A lone tryptophan, set in a helix among several glutamates, is the most distinctive residue of the site studied here, a patch of helices and loops on a STAS/SEC14 domain-containing protein from Pelagicoccus. The binder was a 121-residue nanobody. The complexes were computed models, and all effects on binding were estimated from them rather than measured.

Target sequence: MPFENTWEDRGYYSRFWGIVPEWEIDVMNREFSDDPRCDTARYQIFDGTDIEAFAVTEREIKKIASNDIGVESYLKNISVALVGSKPEIKAAYQQYVETCQKVNKTWTFRIFDTLAEARQWLQA

Starting nanobody: QVQLQESGGGLVQAGGSLRLSCAASRSIDSNFIMNWYRQPPGMQRELVATILISGGTYYADSVKGRFTISRDRARNTVYLQMNSLKPEDTGVYYCNAIEVRREGGTADRYWGQGTQVTVSS

Numbering runs sequentially along each chain and follows no antibody scheme. In the starting design, the first lead, framework L47 lay against target P87. In CDR2, L52 and Y58 rested on the helix carrying target A91, while S54 reached target T57 and Q95. In CDR3, V100 met target I19, and R102 engaged target A55 and E60. All edits were made to the nanobody.

## Step 1: S54F and Y58W

These CDR2 edits were predicted to weaken binding greatly. S54 had packed against target T57 and hydrogen-bonded to Q95, and Y58 had rested on target A91. Phenylalanine adds bulk and lacks serine's hydroxyl, but the variant could not be placed reliably, leaving the cause uncertain.

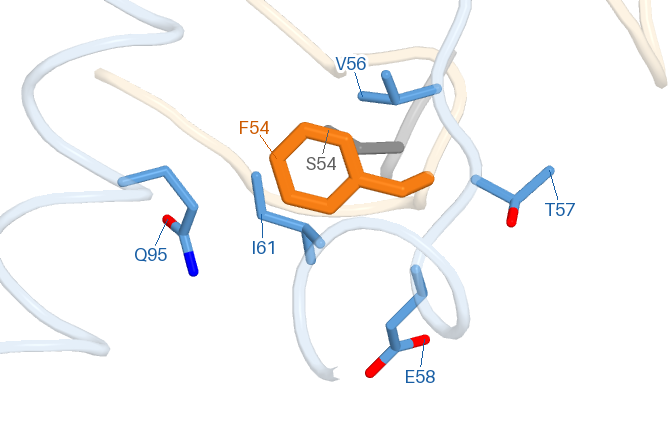
S54F near target T57, I61 and Q95, with the old side chain gray, the new one orange and target residues blue. In every panel, a dashed line is a polar contact in that particular model; the description keeps to bonds found in a majority of the models.

## Step 2: I33N and R102T

Predicted affinity decreased sharply with I33N in CDR1 and R102T in CDR3. I33 had only grazed target A53, whereas R102 had hydrogen-bonded to the backbone of target A55 and formed a salt bridge with E60. No dependable pose emerged, though short, neutral threonine would be a poor substitute for that arginine.

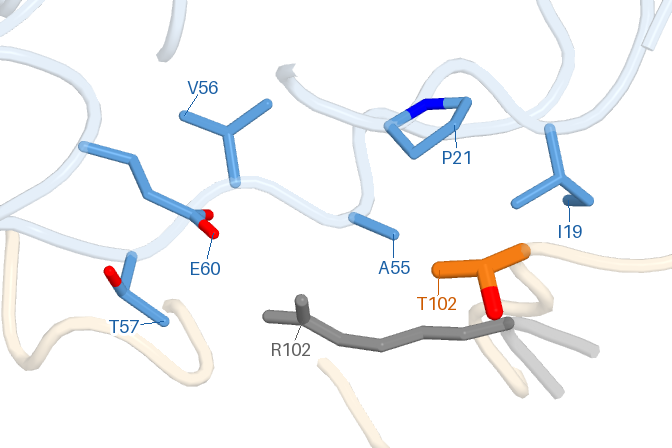
R102T, overlaid on the earlier pose, with target A55 and E60.

## Step 3: I53V and R109L

Computed binding went far down with I53V in CDR2 and R109L in CDR3. I53 had brushed the target's F54–V56 loop, and R109 had skimmed target E52. The variant's placement was uncertain, and such faint contacts did not explain the loss.

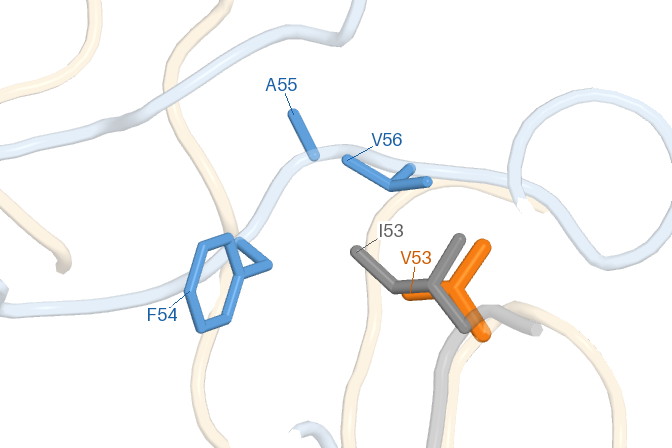
I53V, overlaid on the earlier pose, beside target F54, A55 and V56.

## Step 4: S54T and G105S

Together, S54T and the CDR3 edit G105S were predicted to weaken binding severely. Threonine keeps the hydroxyl that served target Q95 but adds a branch, and serine restricts the backbone more than G105, which had grazed target I19. Without a trustworthy model, neither edit could be singled out.

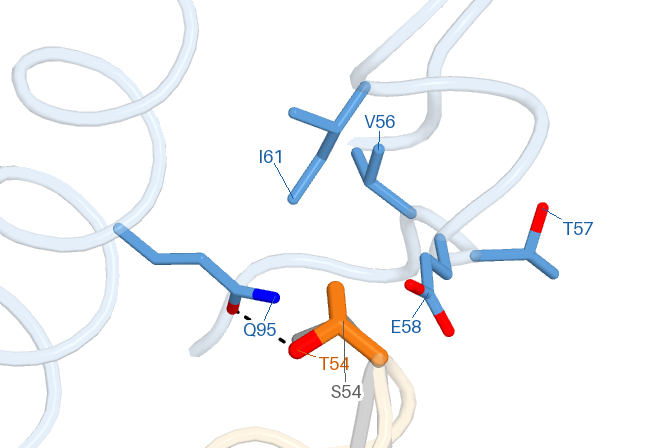
S54T near target T57, I61 and Q95.

## Step 5: T106Q and R109T

These CDR3 edits decreased predicted affinity. T106 and R109 had made only glancing contact with target I19 and E52, respectively. Removing a positive charge near a glutamate may have mattered, but the variant had no reliable pose.

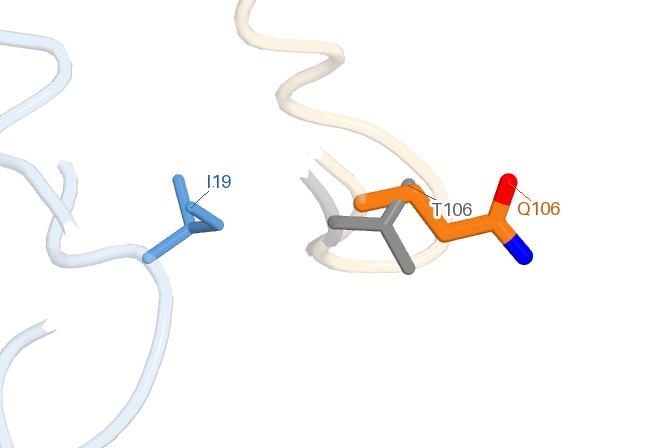
T106Q beside target I19.

## Step 6: L52N and A107P

Computed binding went down with L52N in CDR2 and A107P in CDR3. L52 had packed against target A91 and A92, while A107 had brushed target I19. A polar amide facing methyl groups, or a proline stiffening the loop, could have been responsible; the complex was too uncertain to tell.

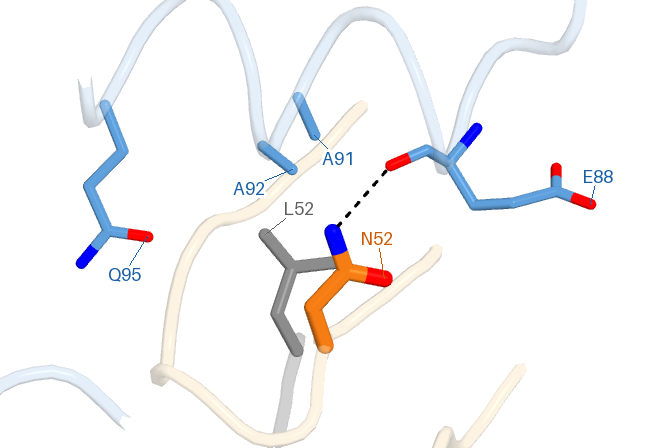
L52N facing target E88, A91 and A92.

## Step 7: I33F and G105F

A large decrease in predicted affinity followed I33F and G105F. The original residues had scarcely reached target A53 and I19, respectively. The aromatic replacements yielded no credible pose, so the contacts offered no explanation.

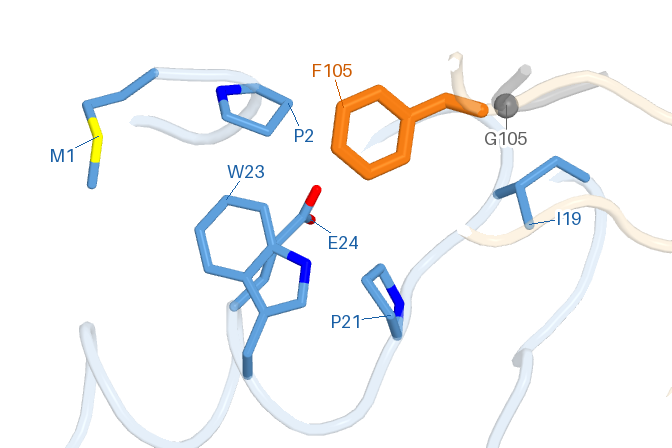
G105F near target I19, P21, W23 and E24.

## Step 8: G105L and A107S

This CDR3 pair was predicted to weaken binding markedly. Both original residues had sat at the edge of target I19. Leucine might seem a natural partner for isoleucine, yet the variant could not be positioned with any certainty.

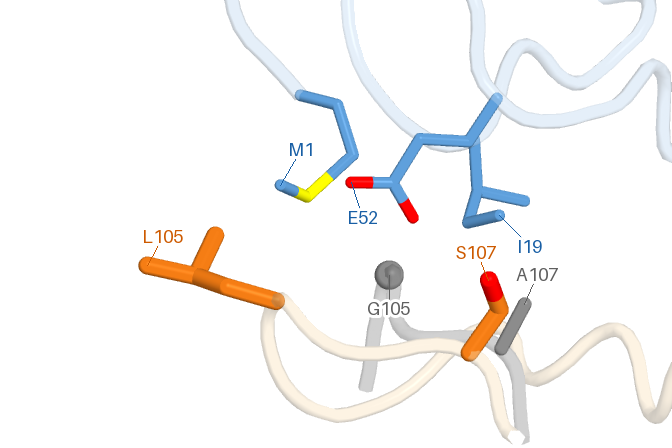
G105L and A107S, overlaid on the earlier pose, near target I19 and E52.

## Step 9: S54K and T106W

Computed binding fell steeply with S54K and T106W. Much larger side chains replaced the serine bonded to target Q95 and the threonine skirting target I19, and the pose was unresolved. Every replacement of S54 had accompanied a large loss, suggesting a preference for serine, although none was tested alone. The starting design remained the current lead.

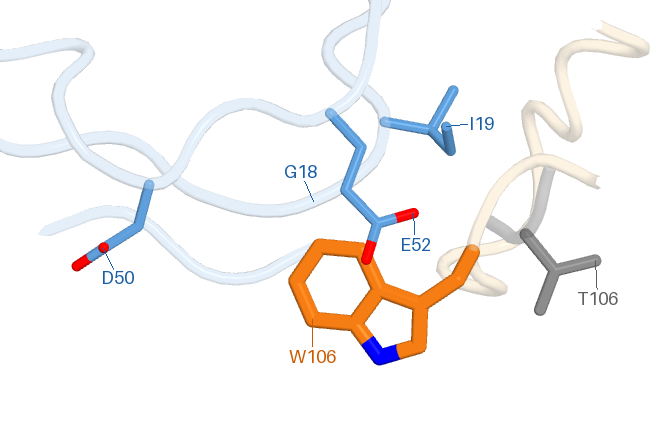
T106W, overlaid on the earlier pose, near target I19, D50 and E52.

## Step 10: Y58W and G105R

Y58W with G105R was predicted to strengthen binding, and the variant became the current lead. Where tyrosine had rested on target A91, the broader tryptophan ring also covered P87. Where glycine had grazed target I19, arginine packed against P2 and formed a salt bridge with E24. Nanobody L52 also gained contact with target E88.

Both edits plausibly contributed, through nonpolar coverage and charge pairing. Since Y58W had also been present in step 1, that loss probably reflected S54F or the combination.

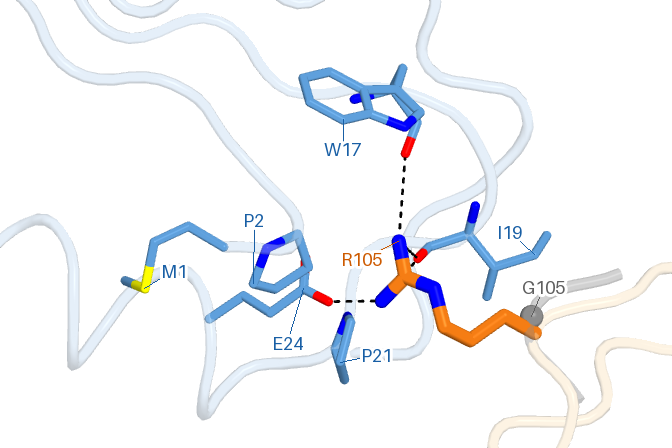
G105R with target P2, I19, P21 and E24.

## Step 11: L52A and I53L

Predicted affinity increased with these neighboring CDR2 edits, and both were carried forward. L52 had packed against target E88, A91 and A92, whereas alanine only brushed E88 and A91. At position 53, a glancing contact became packing against target A55.

Elsewhere, nanobody I33 and T50 settled against target E88, and R105 reached target P21. The small, nonpolar alanine may have allowed a closer approach, though its effect was not separated from that of I53L.

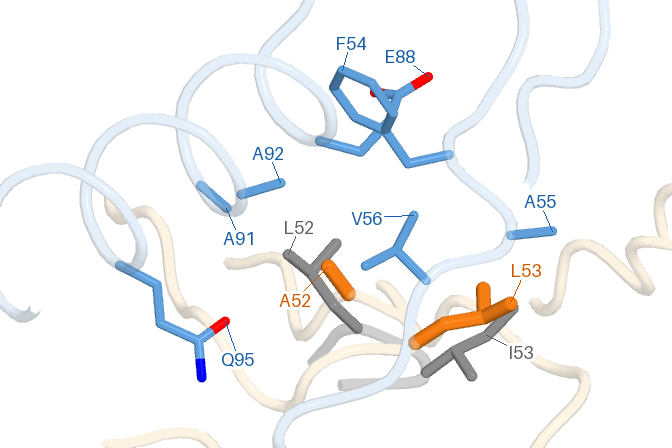
I53L and L52A with target F54, A55, V56, E88 and A91.

## Step 12: T50M and R105K

T50M in CDR2 with R105K was predicted to weaken binding greatly, and the current lead was retained. Methionine kept the contact with target E88 and added A91. Lysine preserved arginine's packing and backbone hydrogen bond at target I19 and its salt bridge with E24, but lost P21.

The pose also shifted. Nanobody Y37 and I98 gained contacts with target E88, and K64 paired with target E98, but I33 left E88 and S54 lost its hydrogen bonding to Q95. The new contacts apparently did not compensate for the displacement.

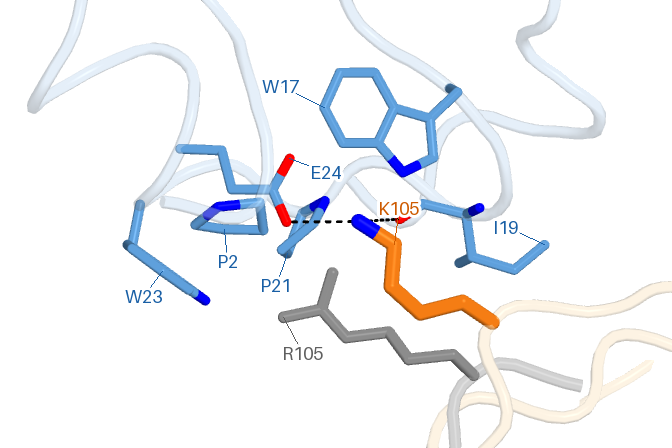
R105K with target I19, P21 and E24.

## Step 13: S30D and L53I

Computed binding went up with S30D in CDR1 and the reversion L53I, giving a new current lead. S30 had made no stable contact, whereas aspartate packed against target T57. The restored isoleucine also met T57, in place of leucine's contact with A55.

Nanobody S54 moved from target T57 to I61, and R102 lost its salt bridge with target E60. The gain may have come from closer packing around T57; no charge pairing was seen for the aspartate.

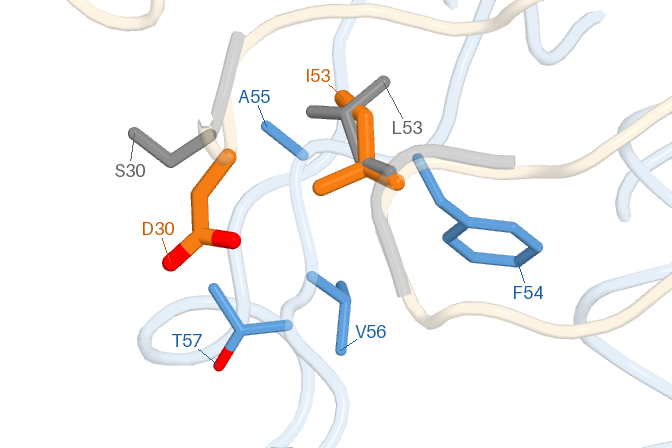
L53I and S30D beside target A55, V56 and T57.

## Step 14: W58H and R105F

Predicted affinity decreased drastically with W58H and R105F. W58 had covered target P87, K90 and A91, and R105 had engaged target I19, P21 and E24. No reliable pose was obtained. Histidine offers less surface, and phenylalanine can form neither a salt bridge nor a side-chain hydrogen bond, so either could have contributed.

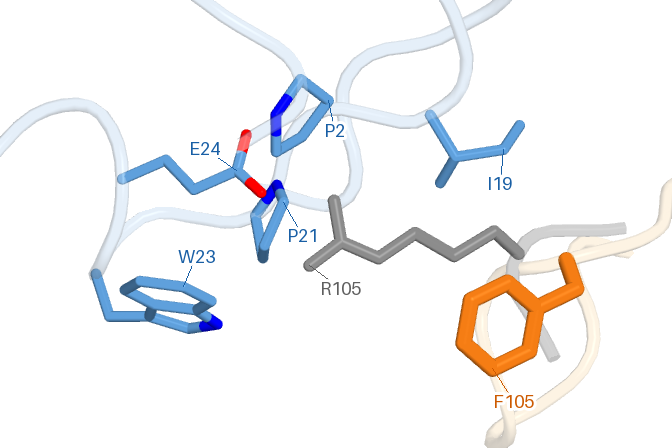
R105F, overlaid on the earlier pose, near target I19, P21 and E24.

## Step 15: I53L and W58D

These edits were predicted to weaken binding substantially. Neither new residue held a stable contact, which removed position 53 from target T57 and position 58 from target P87, K90 and A91. Nanobody I33 also left target E88, and V100 left target I19 and A53. Leucine had been tolerated in step 11, making the small, charged aspartate the likelier cause.

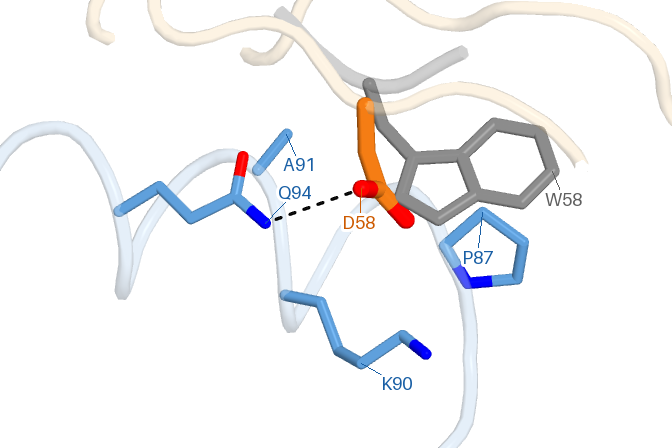
W58D facing target P87, K90 and A91.

## Step 16: I53Y and A107H

Computed binding dropped heavily with I53Y and A107H, leaving the current lead unchanged. Tyrosine packed along target F54, A55 and V56 instead of T57. Histidine turned alanine's faint contacts into packing against target I19 and a hydrogen bond to E52, and R102 regained target E60. However, nanobody D30 also left T57, suggesting that this packing mattered more than the added contacts.

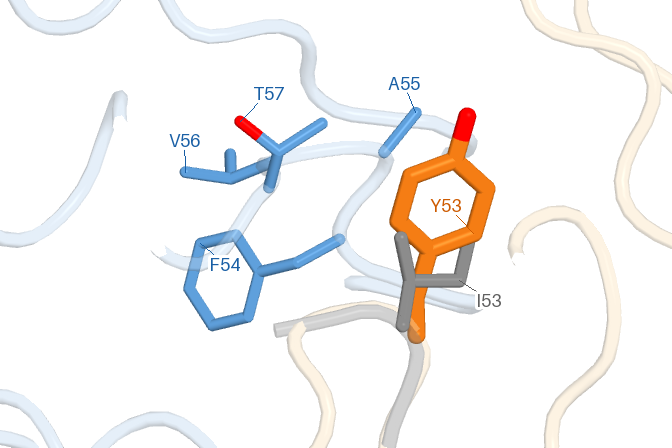
I53Y beside target F54, A55, V56 and T57.

## What the predictions favored

The best design came from step 13 and carried S30D, L52A, Y58W and G105R. Its interface was modelled with confidence, and its predicted affinity was far above that of the start.

Final nanobody: QVQLQESGGGLVQAGGSLRLSCAASRSIDDNFIMNWYRQPPGMQRELVATIAISGGTWYADSVKGRFTISRDRARNTVYLQMNSLKPEDTGVYYCNAIEVRREGRTADRYWGQGTQVTVSS

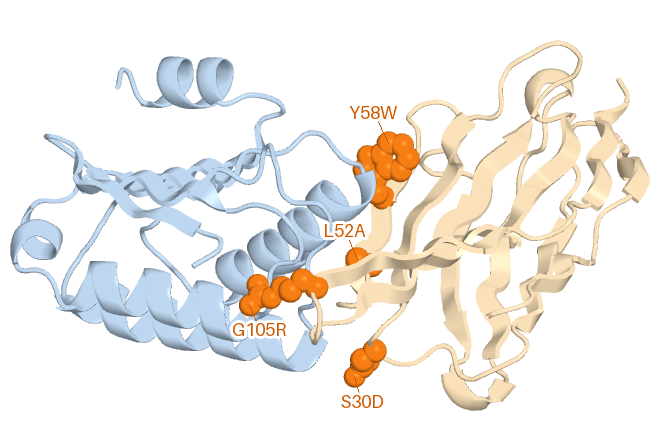
The final complex, with the target pale blue, the nanobody pale orange and side chains differing from the start as orange spheres.

Because edits came in pairs, individual preferences remained inferences. On the target's P87–A91 helical face, the predictions favored a broad aromatic at nanobody position 58, supported by L47 on P87, I33 and T50 on E88, and a small alanine at 52. Around target T57, they favored nanobody D30 and a branched aliphatic at 53. Nanobody S54 fitted against target I61 and made a backbone hydrogen bond with V56, while the backbone of nanobody G56 bonded to target Q95.

In CDR3, the models favored arginine at 105, spanning target I19, P21 and E24, with V100 against target I19 and A53, and R102 bonded to the backbone of target A55. They argued against replacing nanobody S54, putting uncharged residues at 102 or 105, shrinking 58, or adding bulk at 50 or 53. Extra contacts brought no predicted benefit when they came at the expense of the existing fit.